Target, plasmid stabilization protein: MTYTVIFSFEARMDLADLFDYLAEKAGEDFAQAYIRKIIDHCHRFDMFPRRGTLRDDIEPGLRLVGYRRRATIAFRVEEHTVTIARILYGGKSLGGPDDAEEDDDLL

Starting antibody Fv, numbered sequentially along each chain: VH: EVQLVESGGGLVQPGGSLRLSCAASGYFFSFNLMNWVRQAPGKGLEWMGWIFTYDGDTIYADSVKGRFTFSLDTSKSTAYLQMNSLRAEDTAVYYCARGPRIRGLRYWGQGTLVTVSS VL: DIQMTQSPSSLSASVGDRVTITCKASQNINNLLAWYQQKPGKAPKALIYSGSSLQSGVPYRFSGSGSGTDFTLTISSLQPEDFATYYCQQSFSYPWTFGQGTKVEIK

Co-folded model of the target and the binder:
């Protein structure tokens, strides 16, 4: 079964914020590569998307997954759709890196 | 250096259409919010919405939703503003501006004037 | 919509004066507030983001403070080139909105 992965408006703003930050700190080549990889990673939620840490205490149905120990992907899984709600960068997520299951696609 | 250049402004009659261009150079085009902001003569700034330069998804201010459309040509690093059913109150200088939510609108074009008059 | 109200609408000041402009949001916007300077016939120039962070290349006489609903732009020692209109802008909630502007005149 394959889910459709979509990004919320907030997640798109988060990606643009992250690109702008990384481009300034590490250059545009690094920034574009990082953003492309995190987007590609999110699209792999189309299969077996019920991963990471469920955080119903923050919002009902919200799940958190860490990405390369610096980013946290917040998402929801519905009948046929995975909605990427937020992409948070810079140290800790709401539950910290240890609250989120890290994917094997690390640096 | 980052540059944004608007073009396509001019005089148009009420009910007419016009397409503005925002050509970008000096930076990686994708993964940005490209905003449109207008300023009527002697008035303040009005945010019109943005387009995400990776996937072309858009958000519009209510004042322009349904009449104005944002689009992209990524091969030319260019954003477009299609304006339809133009009204006198659409007379303004139109800016494109790049900037994310947090860091603000750091890069602006010089603006292009659209005059809607009989 | 979040309304942004600037005070004063205009002011006159002498070179060397400390100038203070306020911006009030109709609801909490956290620190998602930017300040812009616009000179006649020119595009706006970004000054401050996140309420208090100075944009690159902006003189240190400009500073921002505040959070929540009440924000302040301060010019510590007004210079002749600071004659302009200043706008605040929130990016917390759609539509993103600008204040009505504050015109600073050199006397």
């Amino acid at each position: 079964m394959t889910y459709t992965v979509i990004f919320s408006f907030e997640a798109r703003m988060d990606l643009a914020d992250l690109f702008d930050y990384l481009a300034e700190k590490a250059g545009e080549d690094f920034a574009q590569a990082y953003i492309r990889k995190i987007i590609d990673h999110c699209h792999r939620f189309d299969m077996f998307p019920r991963r990471g840490t469920l955080r119903d205490d923050i919002e009902p149905g919200l799940r958190l997954v860490g990405y390369r120990r610096r980013a946290t992907i917040a998402f929801r899984v519905e009948e046929h759709t995975v909605t990427i709600a937020r992409i948070l960068y810079g140290g800790k997520s709401l539950g910290g890196p240890d609250d989120a299951e890290e994917d094997d696609d690390l640096l | 250096e980052v540059q944004l250049v608007e073009s396509g402004g001019g005089l148009v009659q009420p009910g007419g259409s016009l397409r503005l261009s925002c050509a970008a150079s000096g930076y990686f085009f994708s993964f940005n919010l490209m905003n449109w902001v207008r300023q009527a003569p002697g008035k303040g700034l009005e945010w019109m919405g943005w387009i995400f330069t990776y996937d072309g998804d858009t958000i519009y201010a209510d004042s322009v939703k349904g009449r104005f459309t944002f689009s992209l040509d990524t091969s030319k690093s260019t954003a477009y503003l299609q304006m339809n059913s133009l009204r006198a109150e659409d007379t303004a200088v139109y800016y494109c501006a790049r900037g994310p939510r947090i860091r603000g609108l750091r890069y602006w074009g010089q603006g292009t004037l659209v005059t809607v008059s009989s | 919509d979040i309304q942004m109200t600037q005070s004063p609408s205009s002011l006159s000041a002498s070179v060397g004066d400390r100038v203070t402009i306020t911006c009030k949001a109709s609801q909490n916007i956290n620190n998602l507030l930017a300040w812009y300077q616009q000179k006649p016939g020119k595009a706006p120039k970004a000054l401050i983001y996140s309420g208090s962070s100075l944009q690159s290349g902006v003189p240190y006489r400009f500073s921002g403070s505040g959070s929540g609903t009440d924000f302040t732009l301060t010019i510590s020692s007004l210079q002749p080139e600071d004659f302009a209109t200043y706008y605040c802008q929130q990016s917390f909630s759609y539509p993103w909105t600008f204040g009505q502007g504050t015109k600073v005149e050199i006397k």

All structures and binding effects here come from computation, not measurement.

## Trial 1

Is heavy-chain P100T an upgrade over the starting baseline?

Result: No, it is predicted to be a sideways move. In CDR-H3, threonine keeps proline's contacts with target A16, D17 and D20. It adds a hydrogen bond to D17, with no clear benefit.

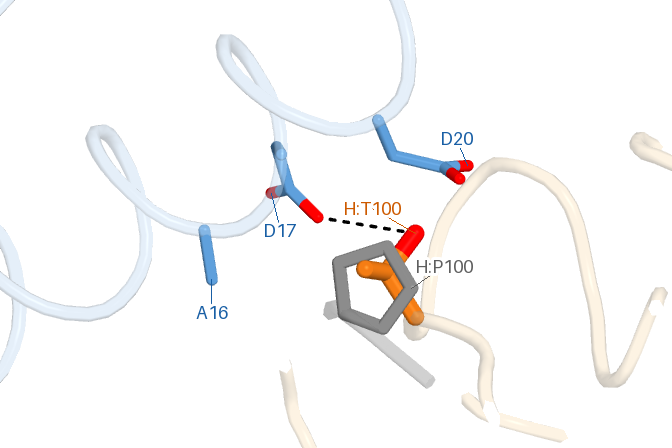
Heavy-chain P100T, with the old side chain gray, the new one orange, and target A16, D17 and D20 blue. In every panel, a dashed line is a polar contact in that particular model; a bond that most other predictions lack is treated as absent in the text.

## Trial 2

Does heavy-chain R103Q weaken the interaction with the target?

Result: No, the predicted interaction tightens, and the swap joins the baseline. This CDR-H3 arginine forms salt bridges with target D20 and E24, whereas glutamine hydrogen-bonds to the target's D17 backbone and rests against Y21. Heavy-chain R98 also gains a salt bridge to target E28. The new contacts may outweigh the lost charge pairs.

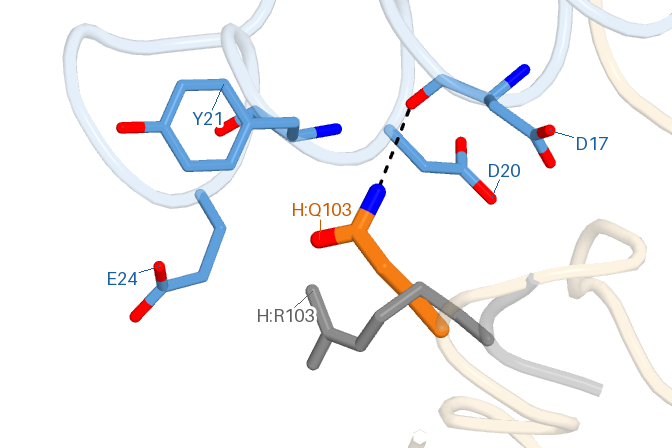
Heavy-chain R103Q beside target D17, D20, Y21 and E24.

## Trial 3

How does heavy-chain Y27R/R98F/R101Q fare against the baseline?

Result: It is predicted to fare about equally. In CDR-H1, R27 gains salt bridges to target D20, E24 and E28. In CDR-H3, position 98 loses its bridges to target D20 and E28, and position 101 loses those to D14 and D17. Gains and losses may cancel.

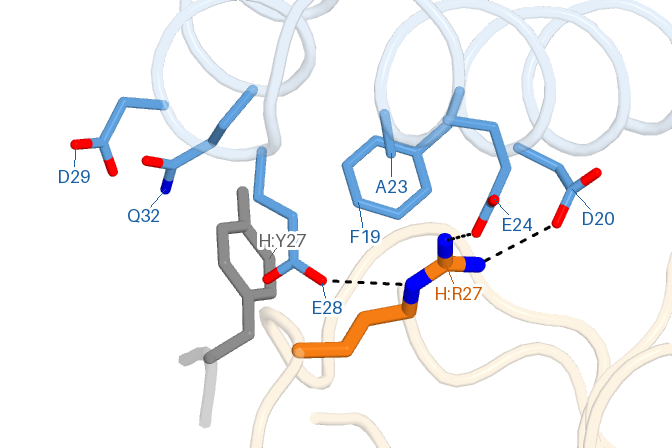
Heavy-chain Y27R among target F19, D20, E24, E28 and Q32.

## Trial 4

How would heavy-chain Y27H change engagement with the target?

Result: Modelled engagement is essentially unchanged. Tyrosine lies against target E28 and Q32, while the smaller histidine ring keeps only E28, suggesting that the Q32 contact is dispensable here.

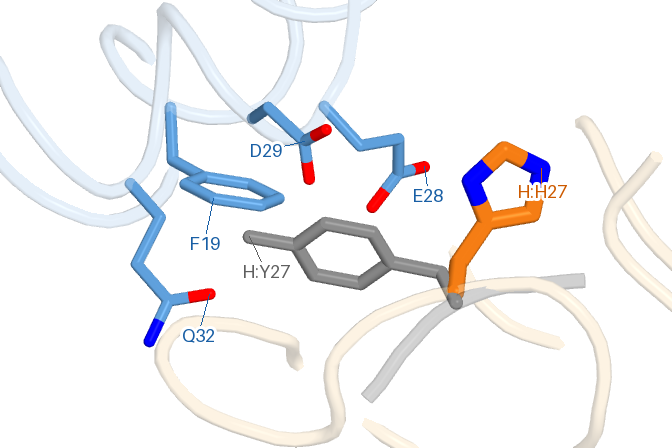
Heavy-chain Y27H beside target F19, E28, D29 and Q32.

## Trial 5

Is heavy-chain Y27L an upgrade over the baseline?

Result: No, it is a predicted downgrade. Leucine loses target Q32 and only grazes E28, while heavy-chain R98 loses its salt bridge to target D20. Tyrosine, histidine and arginine all maintain contact with E28, which may be what this position needs.

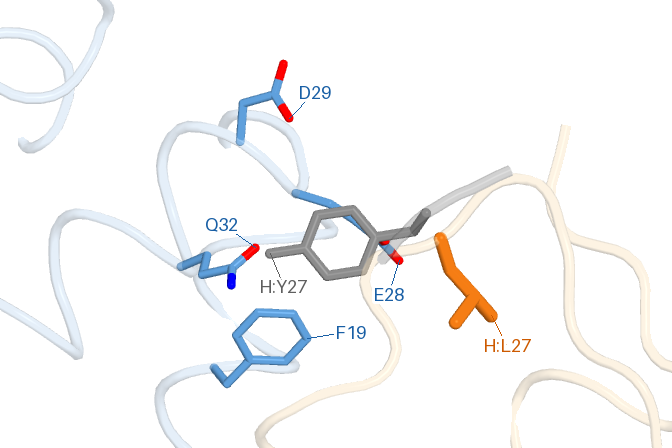
Heavy-chain Y27L beside target F19, E28, D29 and Q32.

## Trial 6

Does heavy-chain F28K weaken the interaction?

Result: No, the computed interaction tightens, and the swap is carried forward. Both side chains only brush target Q32, so direct contacts at this CDR-H1 position do not explain the gain. It may be indirect: heavy-chain N32 now meets target F19, and light-chain S56 hydrogen-bonds to target E24.

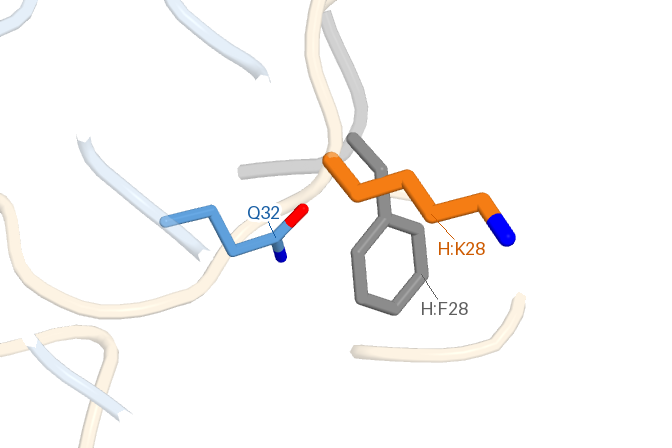
Heavy-chain F28K beside target Q32.

## Trial 7

How does heavy-chain D57E compare with the baseline?

Result: It fares about equally in the prediction. The longer CDR-H2 side chain preserves the salt bridge to target R12 and reaches F9. Either acid appears to serve.

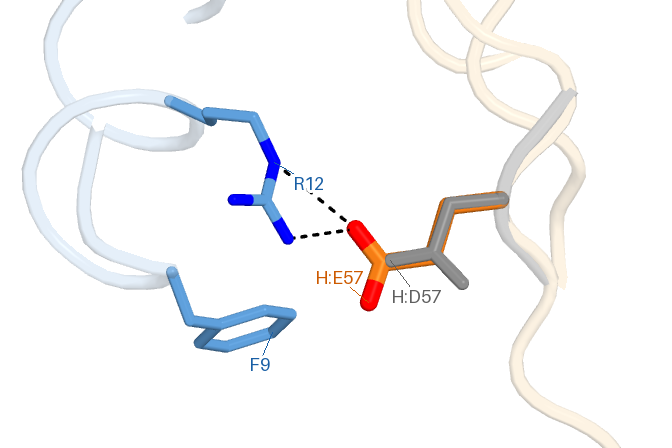
Heavy-chain D57E near target F9 and R12, with the old binder overlaid on the new pose.

## Trial 8

How would heavy-chain R101N change engagement?

Result: It sharply weakens predicted engagement. Asparagine keeps the backbone hydrogen bond to target D17 and touches M13, but loses the D17 salt bridge. Heavy-chain Y27, S30 and N32 also lose their contacts with target E28, Q32 and F19, although heavy-chain K28 gains others. Trial 3 tolerates glutamine here alongside other swaps, so the lost bridge may not explain the drop alone.

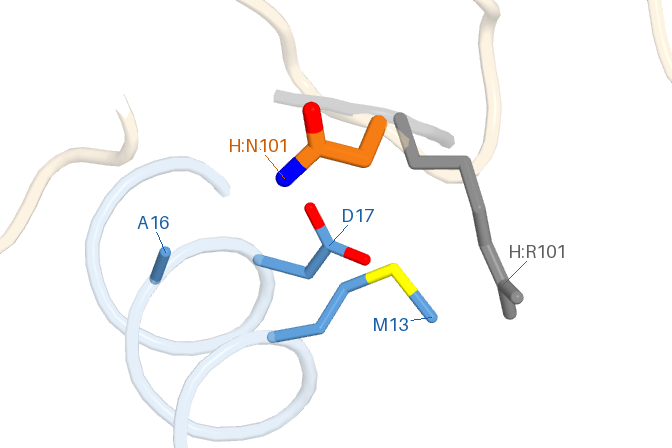
Heavy-chain R101N beside target M13, A16 and D17.

## Trial 9

Is heavy-chain Y54W/R106L with light-chain S56D an upgrade?

Result: No, it is a predicted downgrade. In CDR-H2, tryptophan extends tyrosine's contact with target I39 to F7, R12 and L15. However, heavy-chain L106 gives up a salt bridge to target E24, and light-chain D56 replaces a hydrogen bond to that acid with a nearby negative charge. The cost around E24 may exceed any packing gain, though no swap is tested separately.

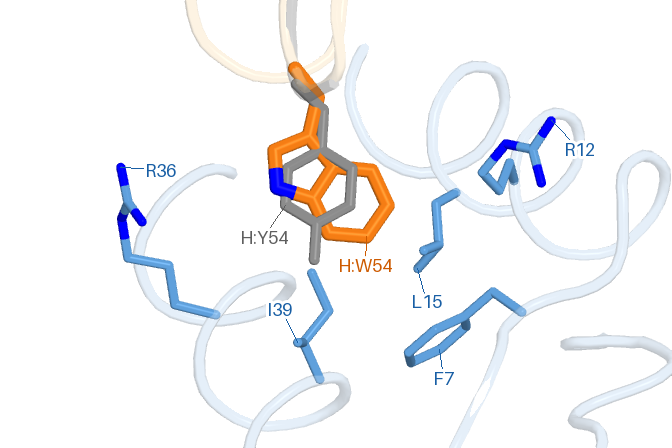
Heavy-chain Y54W among target F7, R12, L15, R36 and I39.

## Trial 10

Does heavy-chain N32D/D55Y/P100A weaken the interaction?

Result: No, the predicted interaction tightens, and all three swaps enter the baseline. In CDR-H1, D32 stays against target F19. In CDR-H2, Y55 trades a salt bridge with target R12 for packing against F7 and R12. In CDR-H3, A100 touches target A16 and D17 and makes a backbone hydrogen bond to D20, plausibly because alanine has the amide hydrogen that proline lacks. Heavy-chain Y54 also gains a hydrogen bond to target R36. No single swap can take the credit.

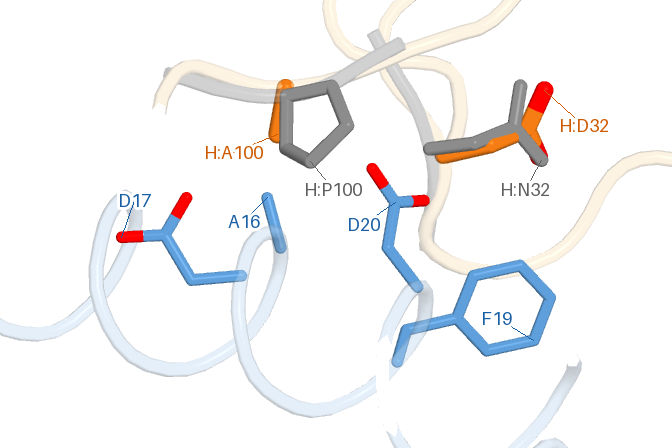
Heavy-chain N32D/P100A beside target A16, D17, F19 and D20.

## Trial 11

How does light-chain S56Y fare against the baseline?

Result: It is expected to fare about equally. This CDR-L2 position now only skims target E24, and the larger tyrosine adds no contact.

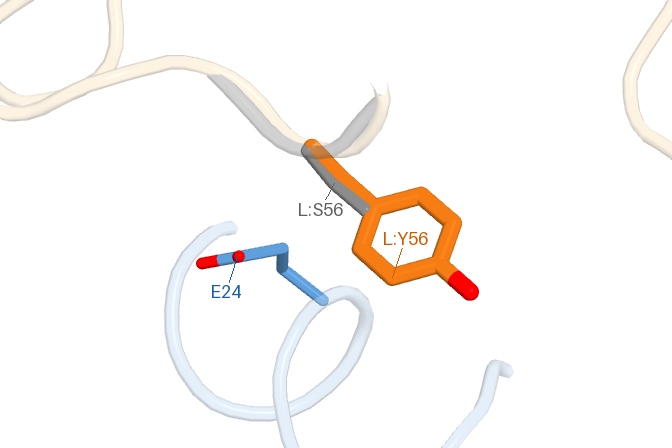
Light-chain S56Y beside target E24.

## Trial 12

How would heavy-chain F31Y change engagement?

Result: Predicted engagement stays about the same. Either CDR-H1 ring covers target F19, Q32, I35, R36 and I39, a largely hydrophobic helical patch. The added hydroxyl seems tolerated, although heavy-chain Y54 loses its hold on target R36.

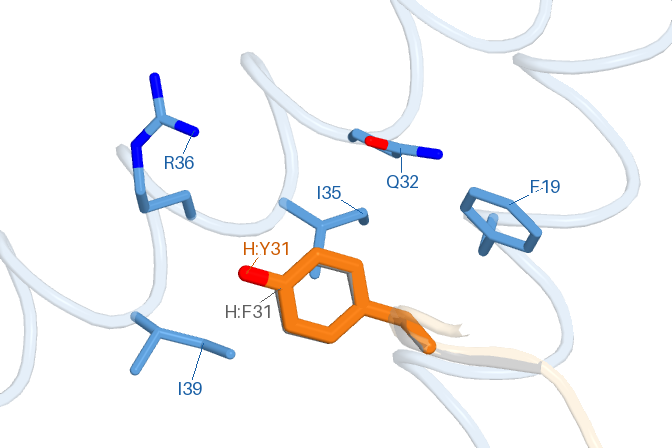
Heavy-chain F31Y among target F19, Q32, I35, R36 and I39.

## Trial 13

Is heavy-chain L33S an upgrade over the baseline?

Result: No, it is a computed downgrade. The CDR-H1 leucine sits against target M13 and A16, whereas serine scarcely reaches A16. Heavy-chain F52 and Y54 lose contacts too. A small polar side chain probably leaves this nonpolar stretch of helix poorly covered.

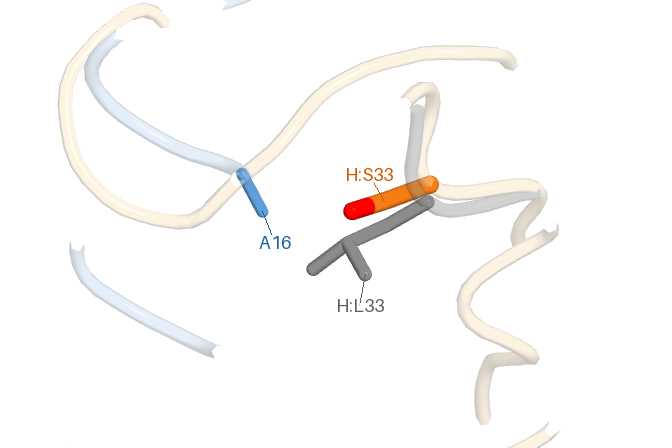
Heavy-chain L33S near target A16, with the old binder overlaid on the new pose.

## Trial 14

Does heavy-chain D32T weaken the interaction?

Result: No, the modelled interaction is essentially unaffected. Threonine rests on target F19 as aspartate does, and its extra hydrogen bond to target D20 brings no evident advantage.

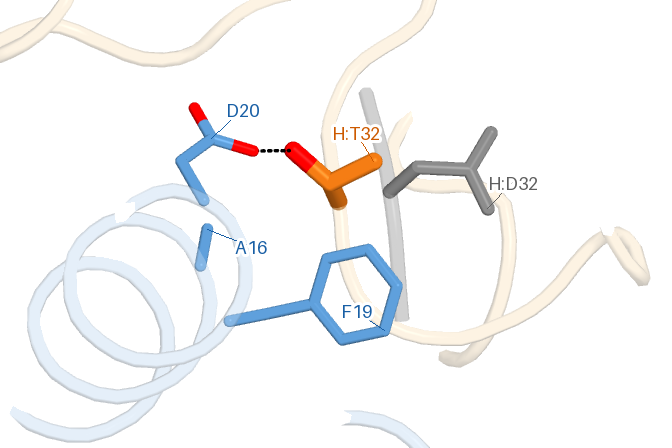
Heavy-chain D32T beside target A16, F19 and D20.

## Trial 15

How does heavy-chain D32L compare with the baseline?

Result: It is predicted to fare about equally. Leucine also keeps the contact with target F19. Acidic, polar and hydrophobic side chains perform alike, suggesting that this position needs no particular charge.

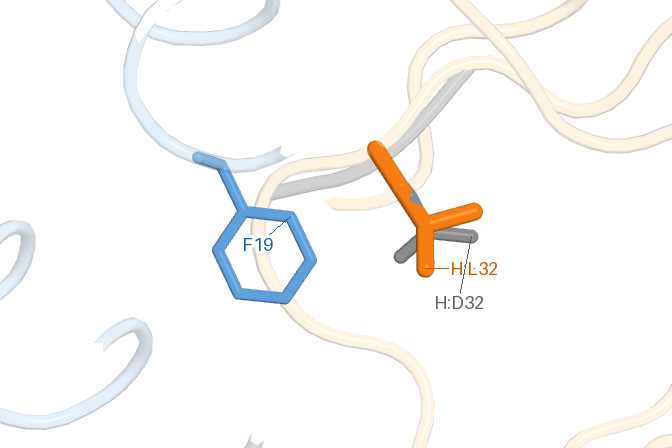
Heavy-chain D32L beside target F19.

## Trial 16

How would heavy-chain G99R change engagement?

Result: It greatly weakens predicted engagement. The CDR-H3 glycine hardly meets target D20, while arginine forms a salt bridge with it. Yet heavy-chain L33 loses target A16, and heavy-chain Y54 loses target R36. The added bulk, or the loss of glycine's flexibility, may disturb how the neighbouring loops sit.

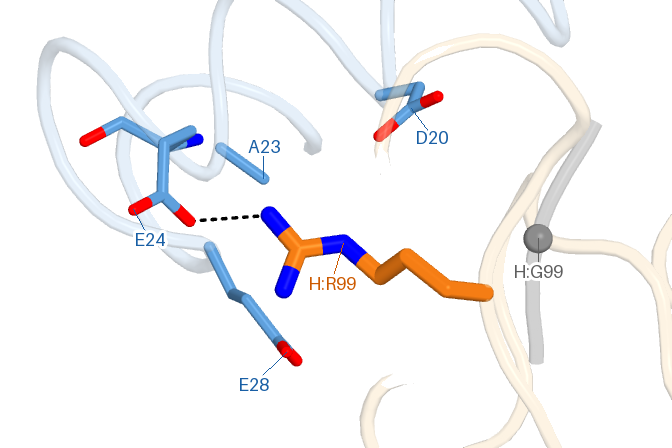
Heavy-chain G99R beside target D20, A23, E24 and E28.

## Trial 17

Is heavy-chain F31L/R98Y/I102L an upgrade?

Result: No, it is a large predicted downgrade. Heavy-chain L31 no longer reaches target R36 and I39. Heavy-chain Y98 loses arginine's contact with target F19 and its salt bridge to E28. Heavy-chain position 102 moves from target D17 to D20 and E24, and the binder shifts on the target. Lost aromatic packing and charge pairing are plausible causes, but their shares cannot be separated.

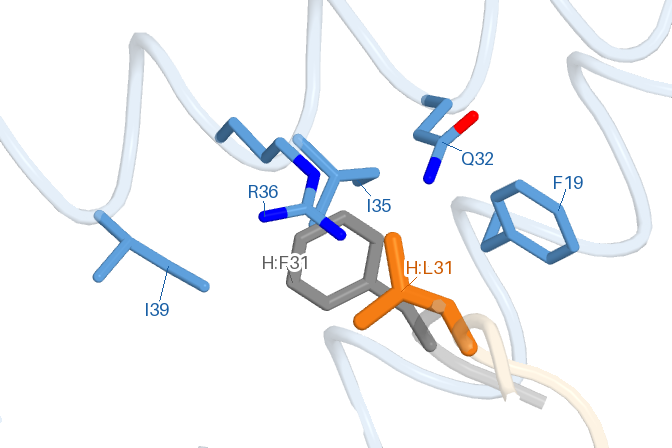
Heavy-chain F31L among target F19, Q32, I35, R36 and I39.

## Trial 18

Does heavy-chain R101K weaken the interaction?

Result: No, the predicted interaction is essentially unaffected. Lysine keeps the backbone hydrogen bond to target D17 but lacks arginine's salt bridges to E10, D14 and D17. Less repulsion from target R86 and a new backbone hydrogen bond between heavy-chain I102 and target D17 may compensate.

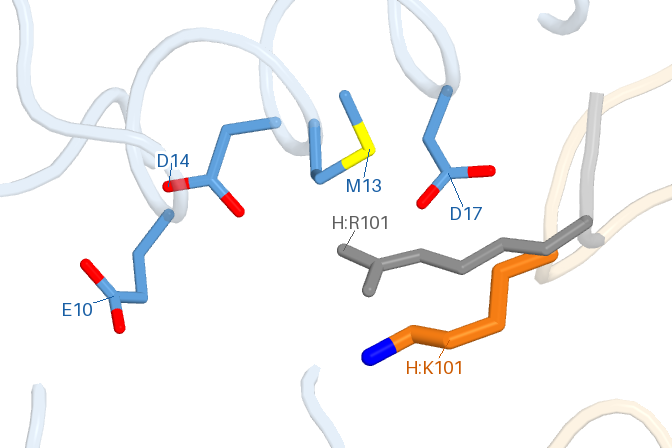
Heavy-chain R101K beside target E10, M13, D14 and D17.

## What this target wants

The best design carries heavy-chain F28K/N32D/D55Y/P100A/R103Q. It has a confidently modelled interface and is predicted to bind far better than the starting antibody.

Final sequence: VH: EVQLVESGGGLVQPGGSLRLSCAASGYKFSFDLMNWVRQAPGKGLEWMGWIFTYYGDTIYADSVKGRFTFSLDTSKSTAYLQMNSLRAEDTAVYYCARGARIQGLRYWGQGTLVTVSS VL: DIQMTQSPSSLSASVGDRVTITCKASQNINNLLAWYQQKPGKAPKALIYSGSSLQSGVPYRFSGSGSGTDFTLTISSLQPEDFATYYCQQSFSYPWTFGQGTKVEIK

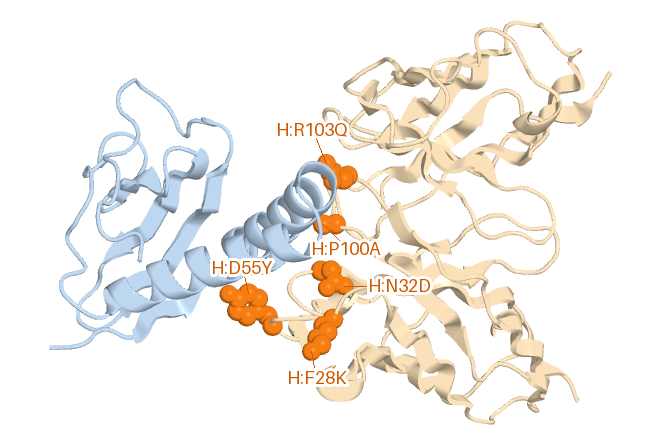
The whole final complex, with the target pale blue, the binder pale orange and the changed side chains as orange spheres.

The predictions favor a heavy chain that covers the target's nonpolar surface. That means an aromatic ring at heavy-chain 31 against target F19, I35 and I39, and leucine at heavy-chain 33 over target M13 and A16. Heavy-chain W50, F52, Y54 and Y55 extend the cover, while either acid at heavy-chain 57 pairs with target R12.

Along the acidic surface around target D17, D20 and E28, the favored heavy chain has tyrosine or histidine at 27, arginine at 98, glycine at 99, arginine or lysine at 101 and glutamine at 103. Lysine is preferred to phenylalanine at 28, and position 32 is permissive. Heavy-chain Y55 and A100 are supported only as part of a combined change.

The predictions argue against leucine at heavy-chain 27, serine at 33 and especially arginine at 99 or asparagine at 101. Less directly, they discourage removing the ring at heavy-chain 31 or placing an acid beside target E24. An added salt bridge does not reliably improve predicted binding, particularly when existing packing is lost with it.